The target is a spore coat protein U domain-containing protein from Acinetobacter.

Target sequence: MKFANILLMLILLQFSGNIYPAKQTSSIDVVTTIPVSCQFSNVSPQIIVSENGAVTSGNFTLNCNKNFQLQISSKSLKDGDISTSVKIDNGGKLNTIVKVSFMGNIYQLDGVKQIQVLDPSSSELGTISINLASPVHTTTPAGVYQDVLYLDATF

Starting binder sequence: NNDEEDDGGRKRFKVRVVLVAGGDAAMEETERELREELANAETERERRFVLAMLEQTIAEIERRRAAR

In silico complex, binder last:
Amino acid sequence: MKFANILLMLILLQFSGNIYPAKQTSSIDVVTTIPVSCQFSNVSPQIIVSENGAVTSGNFTLNCNKNFQLQISSKSLKDGDISTSVKIDNGGKLNTIVKVSFMGNIYQLDGVKQIQVLDPSSSELGTISINLASPVHTTTPAGVYQDVLYLDATF
Amino acid sequence: NNDEEDDGGRKRFKVRVVLVAGGDAAMEETERELREELANAETERERRFVLAMLEQTIAEIERRRAAR
């Protein structure tokens, strides 16, 4: 009865015993900055090459707010290679023709391509087109052949 | 994840280039694996990535069937 009320009041006093005036330093400076950036969007993460030699394609979009350099390269282009290829782990390879259409130009990937872009639009579309140099033959070992293309925007 | 690297003024995107050589079974297995990855995708970014790969795979399957 009365002791429960006294105990509750004592508990409430203990919870109220550490009220510090909070100095809330709230300085909200609204700073609007436009970060320097490039971003890829609408990118085809994979391109399936047709075994009959038909052209297949993928896309990318670059959104940059300043000048940039686009570098196009592939994992298959090593020292001494003159063409791109798709490779299988057992050492087999099939030569490919990789062309990139970007800002009104076509670049065949026969070495690393470096493209200086001045005064870009907010959205620059690229198209990647790939075909086998020769169709798959009946003697071609079955399996999954791979390459990787690298799109590098430096800004 | 298709490695988009942000290294202080450099962005890189990797595009996988894939040829599945030989029979319909290899293509069908590739499709099946991608559908399983799609079902197990945990983020919208992962889901969109797997969907894009699956669409390309299905398009190649249809191209091979049309060529017969």

Every structure and outcome here comes from computation, and none from a laboratory measurement.

How would changing the binder's arginine 16 to lysine and phenylalanine 49 to histidine affect the interaction?

Prediction: It likely wouldn't change it. On the binder's strand, Lys16 keeps the backbone hydrogen bonds to target Pro45 and Ile47 but loses arginine's bond to Gln46. On the binder's second helix, His49 rests against Pro45 as phenylalanine did. The starting sequence remains the working design.

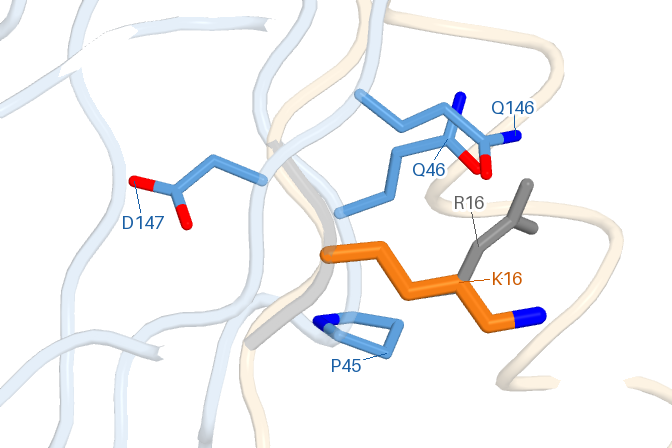
Arginine 16 to lysine, with the old side chain gray, the new one orange, and target Pro45, Gln46, Gln146 and Asp147 blue. These views use one predicted model apiece and draw its polar contacts as dashes; some don't hold up in repeat predictions, and the text doesn't count them.

Is a mutant with phenylalanine 13 to lysine and arginine 16 to lysine expected to keep, gain or lose binding?

Prediction: Likely to keep it. Strand residue 13 still lies against target Phe40 and Val43, lysine's hydrocarbon stem perhaps standing in for the ring. Lys16 behaves as before. Neither change is adopted.

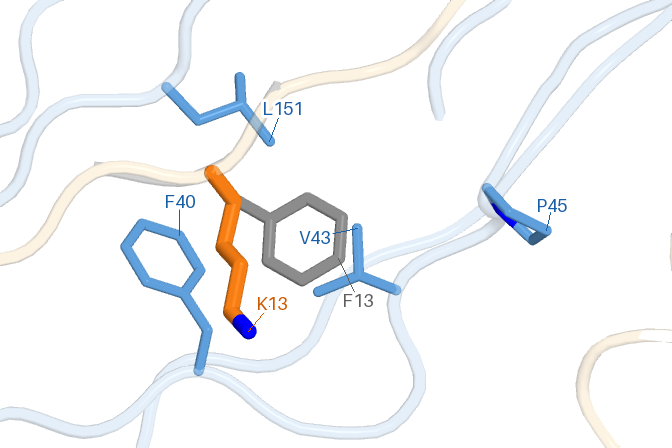
Phenylalanine 13 to lysine near target Phe40, Val43, Pro45 and Leu151.

Does pairing arginine 16 to lysine with threonine 30 to tyrosine impair binding?

Prediction: No, it improves binding greatly. Thr30, on the first helix, had no lasting target contact, whereas the longer tyrosine reaches target Val144 and hydrogen-bonds to Gln46. Lys16 now bonds to target Gln146. Since earlier Lys16 mutants gained nothing, tyrosine is the likelier cause, though the two may cooperate. This becomes the working design.

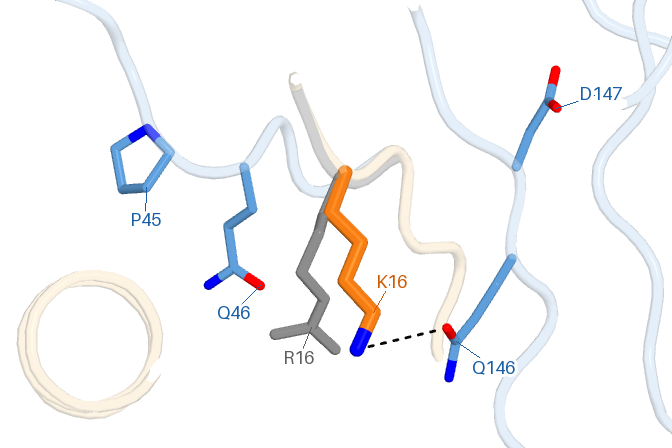
Arginine 16 to lysine near target Pro45, Gln46, Gln146 and Asp147.

Is phenylalanine 13 to tryptophan with glutamine 56 to serine harmful or helpful?

Prediction: Neither, apparently. The larger ring meets the same target residues, Phe40 and Val43. On the second helix, Ser56 bonds to target Gln46, replacing glutamine's bond to that residue's backbone. The working design stands.

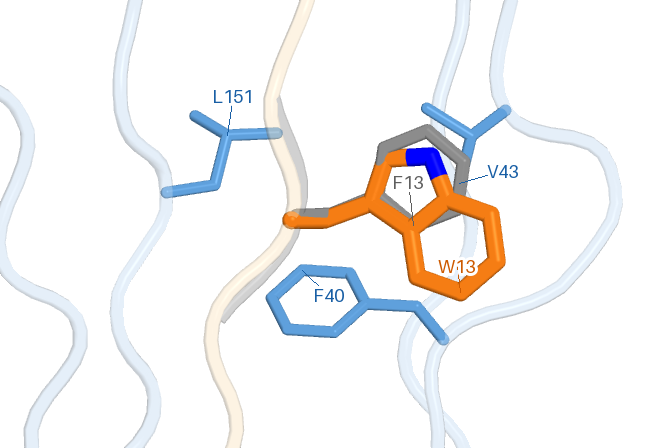
Phenylalanine 13 to tryptophan near target Phe40, Val43 and Leu151.

What would phenylalanine 13 to lysine and glutamate 33 to methionine do to the interaction?

Prediction: Probably very little. Lys13 again preserves the ring's contacts, and residue 33, on the first helix, only grazes target Val144 whether charged or nonpolar. Neither change is kept.

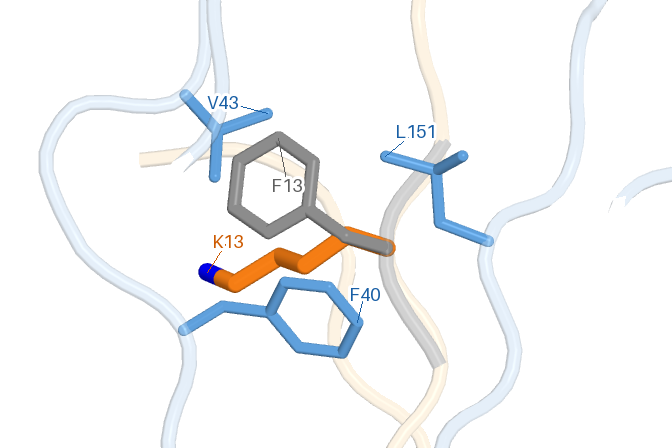
Phenylalanine 13 to lysine beside target Phe40, Val43 and Leu151.

Should leucine 19 to lysine with glutamate 60 to serine keep, gain or lose binding?

Prediction: Likely to lose a great deal. Strand residue Leu19 fills a largely nonpolar target pocket that includes Val49, Val86, Leu94, Leu132, Val136 and Tyr145. Lysine gives up much of that packing, plausibly because its charge is costly to bury. On the second helix, Ser60 also loses most contact with target Ile48, so either change may contribute. Both are discarded.

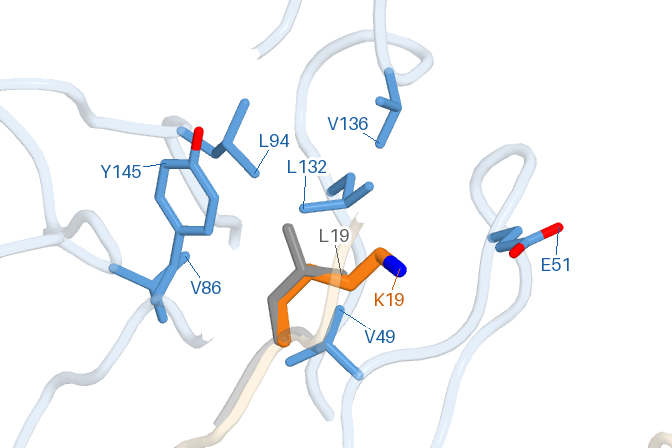
Leucine 19 to lysine among target Val49, Val86, Leu94, Leu132, Val136 and Tyr145.

Do tyrosine 30 to phenylalanine and phenylalanine 49 to methionine impair binding?

Prediction: Yes, binding is impaired. Phe30 still touches target Val144 but has no hydroxyl to bond with Gln46, and binder Lys16 loses packing against Gln46 and Gln146. Met49 keeps its contact with target Pro45, which makes the missing hydroxyl the likelier explanation. The working design retains Tyr30 and Phe49.

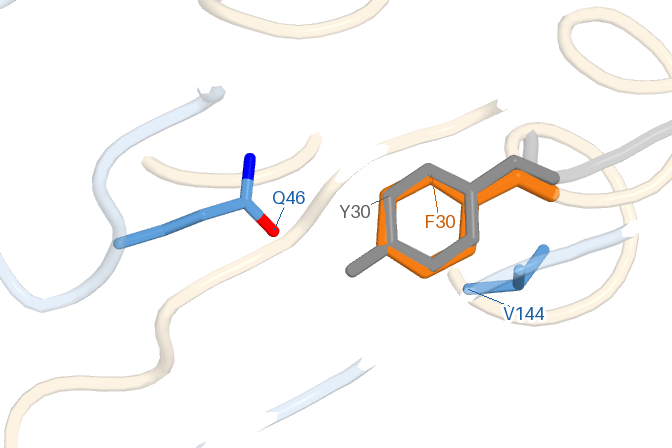
Tyrosine 30 to phenylalanine near target Gln46 and Val144.

Is valine 15 to isoleucine with valine 17 to histidine harmful or helpful?

Prediction: Neither, it seems. Both strand residues keep their backbone bonds, to target Leu149 and Asp147 respectively. Ile15 trades target Gln46 for Val43, while His17 leaves Val86 and Leu149 for Ile47, Val49 and Val148. These exchanges may roughly cancel, and the valines stay.

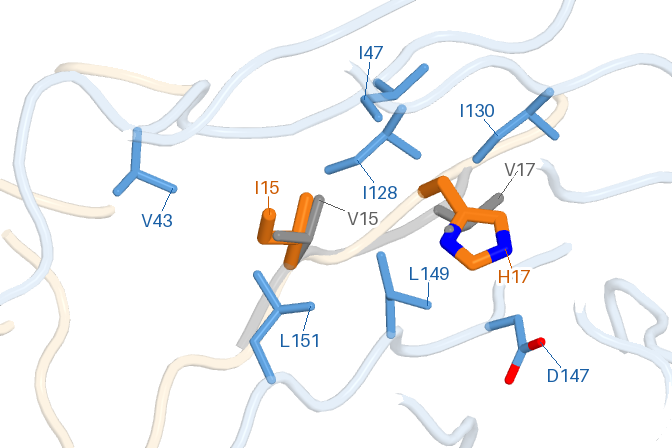
Valine 15 to isoleucine and valine 17 to histidine near target Val43, Ile47, Ile130 and Leu149.

How would valine 18 to asparagine and threonine 57 to serine change the interaction?

Prediction: They would weaken it greatly. Asn18 adds hydrogen bonds to target Gln46 and Gln146, while Ser57, on the second helix, loses threonine's bond to Gln46. The contacts alone do not explain so large a drop. Asparagine suits a strand less well than valine, which may matter, but the changes are not tested separately. Both are dropped.

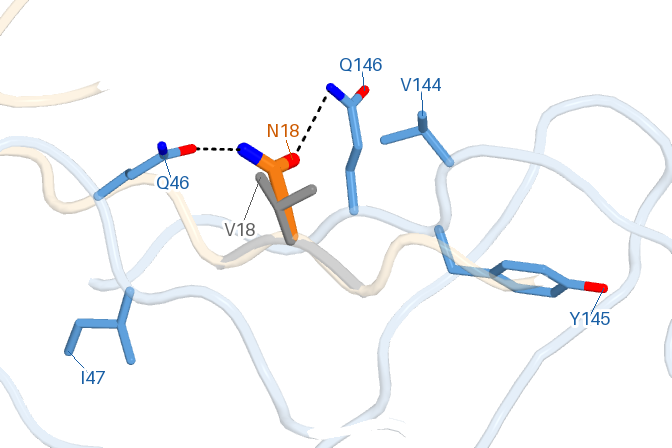
Valine 18 to asparagine near target Gln46, Val144 and Gln146.

Is lysine 11 to arginine with glutamate 33 to lysine expected to keep, gain or lose binding?

Prediction: Likely to keep it. Early in the strand, Arg11 retains lysine's packing against target Phe40 and Phe155 and adds a bond to the Cys38 backbone, with no evident benefit. Lys33 gives up only a faint touch on target Val144. The working design is unchanged.

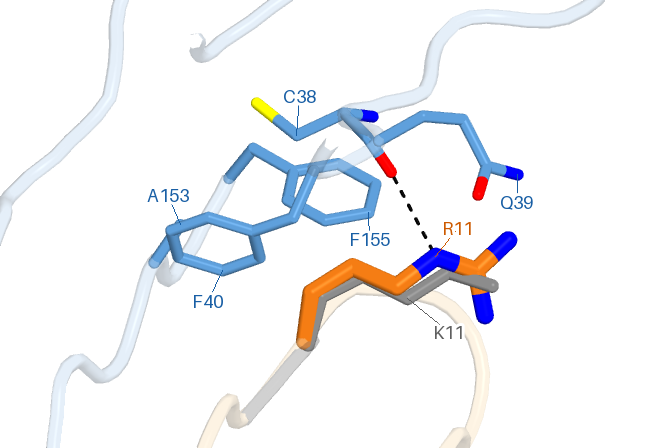
Lysine 11 to arginine near target Cys38, Phe40 and Phe155.

Does combining lysine 11 to arginine with phenylalanine 13 to lysine impair binding?

Prediction: No, binding is left intact. Arg11 again bonds to the target's Cys38 backbone, and both long side chains lie against Phe40, suggesting that this patch tolerates charged tips. Neither is carried forward.

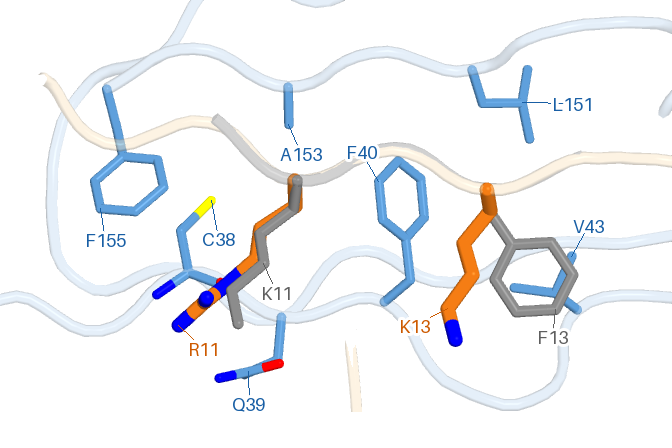
Lysine 11 to arginine and phenylalanine 13 to lysine near target Cys38, Phe40, Val43 and Phe155.

Is phenylalanine 13 to methionine with glutamine 56 to tyrosine harmful or helpful?

Prediction: Harmful, apparently. Met13 keeps the usual contacts, while Tyr56 adds packing against target Pro45, Gln46 and Ile48. Given how tolerant position 13 has been, the bulky tyrosine may be crowding the interface, though the contacts do not establish this. The mutant is set aside.

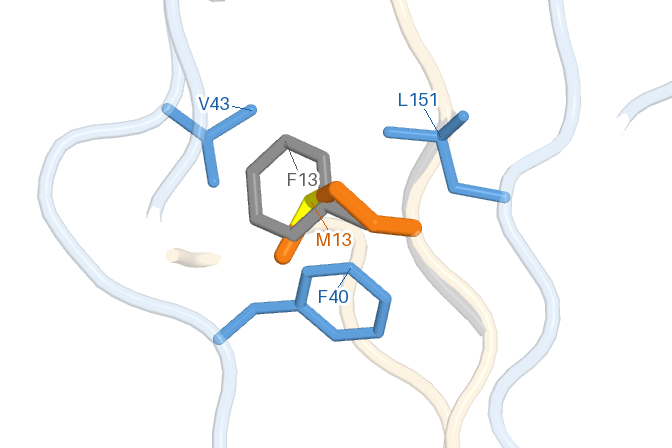
Phenylalanine 13 to methionine near target Phe40, Val43 and Leu151.

What effect would glycine 9 to phenylalanine and valine 15 to isoleucine have on the interaction?

Prediction: Likely none. Loop residue 9 holds target Phe155 through its backbone, and the added ring finds no packing partner. Ile15 reaches target Val43, while binder Arg10 loses its salt bridge to target Asp152. The working design stays.

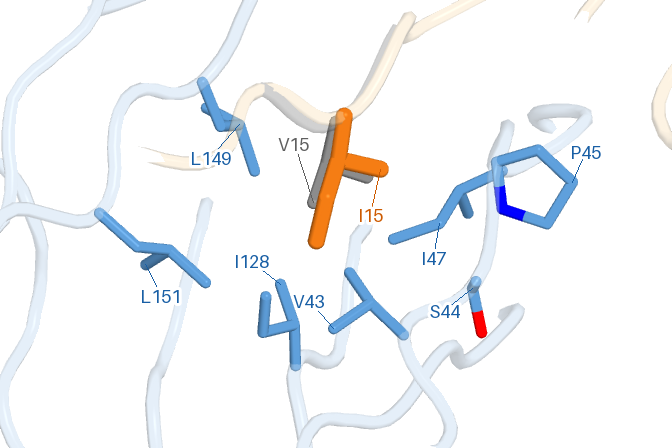
Valine 15 to isoleucine near target Val43, Ile47 and Leu149.

Should asparagine 1 to histidine with leucine 19 to arginine keep, gain or lose binding?

Prediction: Likely to lose binding. The binder's first residue hardly meets the target to begin with. Arg19 loses target Val86 and Leu132, and, as with Lys19, the binder's Gly22 and Gly23 lose their bonds to target Glu51. A charge in this pocket again looks unfavorable, and neither change is kept.

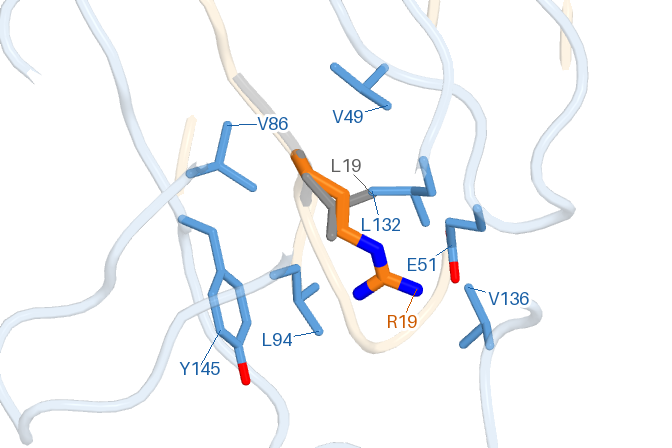
Leucine 19 to arginine among target Val49, Glu51, Val86, Leu132 and Tyr145.

Do lysine 16 to arginine and leucine 19 to alanine impair binding?

Prediction: No, binding holds about level. Arg16 loses the bond to target Gln146, and Ala19 gives up the pocket packing, keeping only its backbone bond to Tyr145. New contacts from binder Val18 and Tyr30 to target Gln46 may compensate. The earlier losses at position 19 therefore seem to reflect charge more than missing leucine contacts. The working design keeps Lys16 and Leu19.

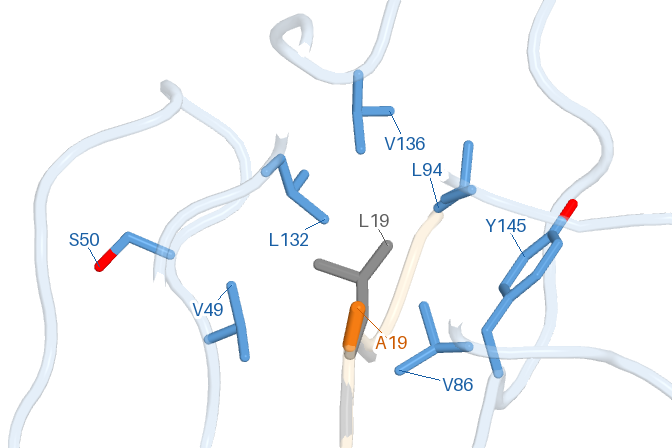
Leucine 19 to alanine among target Val49, Val86, Leu94, Leu132 and Val136.

Is phenylalanine 13 to lysine with valine 20 to proline harmful or helpful?

Prediction: Helpful, apparently. Lys13 keeps the same contacts and brought no gain in earlier mutants, which points toward the proline. Near the strand's end, Pro20 only brushes the target, much as valine did, but binder Val18 and Met27 now pack against target Ile48, and binder Glu29 against Val144. Proline's rigidity may help seat the strand and first helix. Both changes enter the working design.

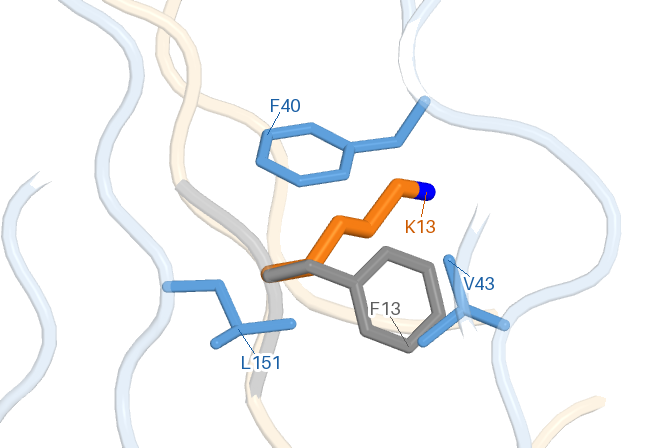
Phenylalanine 13 to lysine alongside target Phe40, Val43 and Leu151.

This last working design is the best overall, and is predicted to bind far better than the start. It carries Lys13, Lys16, Pro20 and Tyr30.

Final binder sequence: NNDEEDDGGRKRKKVKVVLPAGGDAAMEEYERELREELANAETERERRFVLAMLEQTIAEIERRRAAR

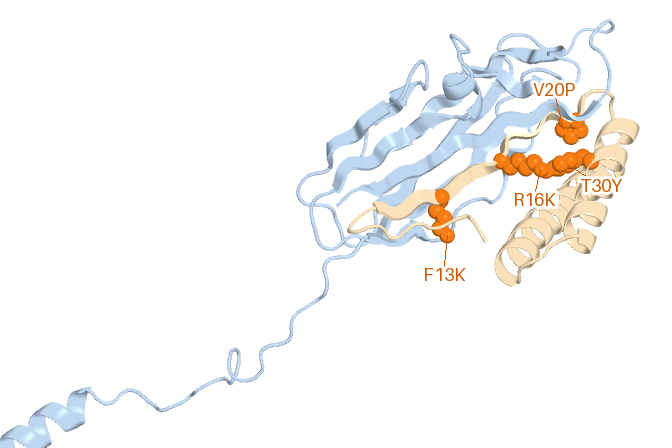
The final complex, with the target pale blue, the binder pale orange, and side chains that differ from the start as orange spheres.

The predictions favor a binder whose residues 9 to 21 pair, backbone to backbone, with the target's Gly143 to Phe155 stretch on one side and Pro45 to Val49 on the other. Along that strand they favor long side chains at 11 and 13, valine at 18, an uncharged, nonpolar residue at 19 and probably proline at 20. Positions 15 and 17 accept somewhat larger residues, and 16 takes lysine or arginine.

From the helices, they favor hydrogen bonds to target Gln46, notably from Tyr30 and perhaps Thr57, with packing against Pro45, Ile48 and Val144. They disfavor a positive charge at 19, loss of the hydroxyl at 30 and bulk at 56, as well as the pairing of Asn18 with Ser57. Because every mutant carries two changes, each single-position preference remains an inference.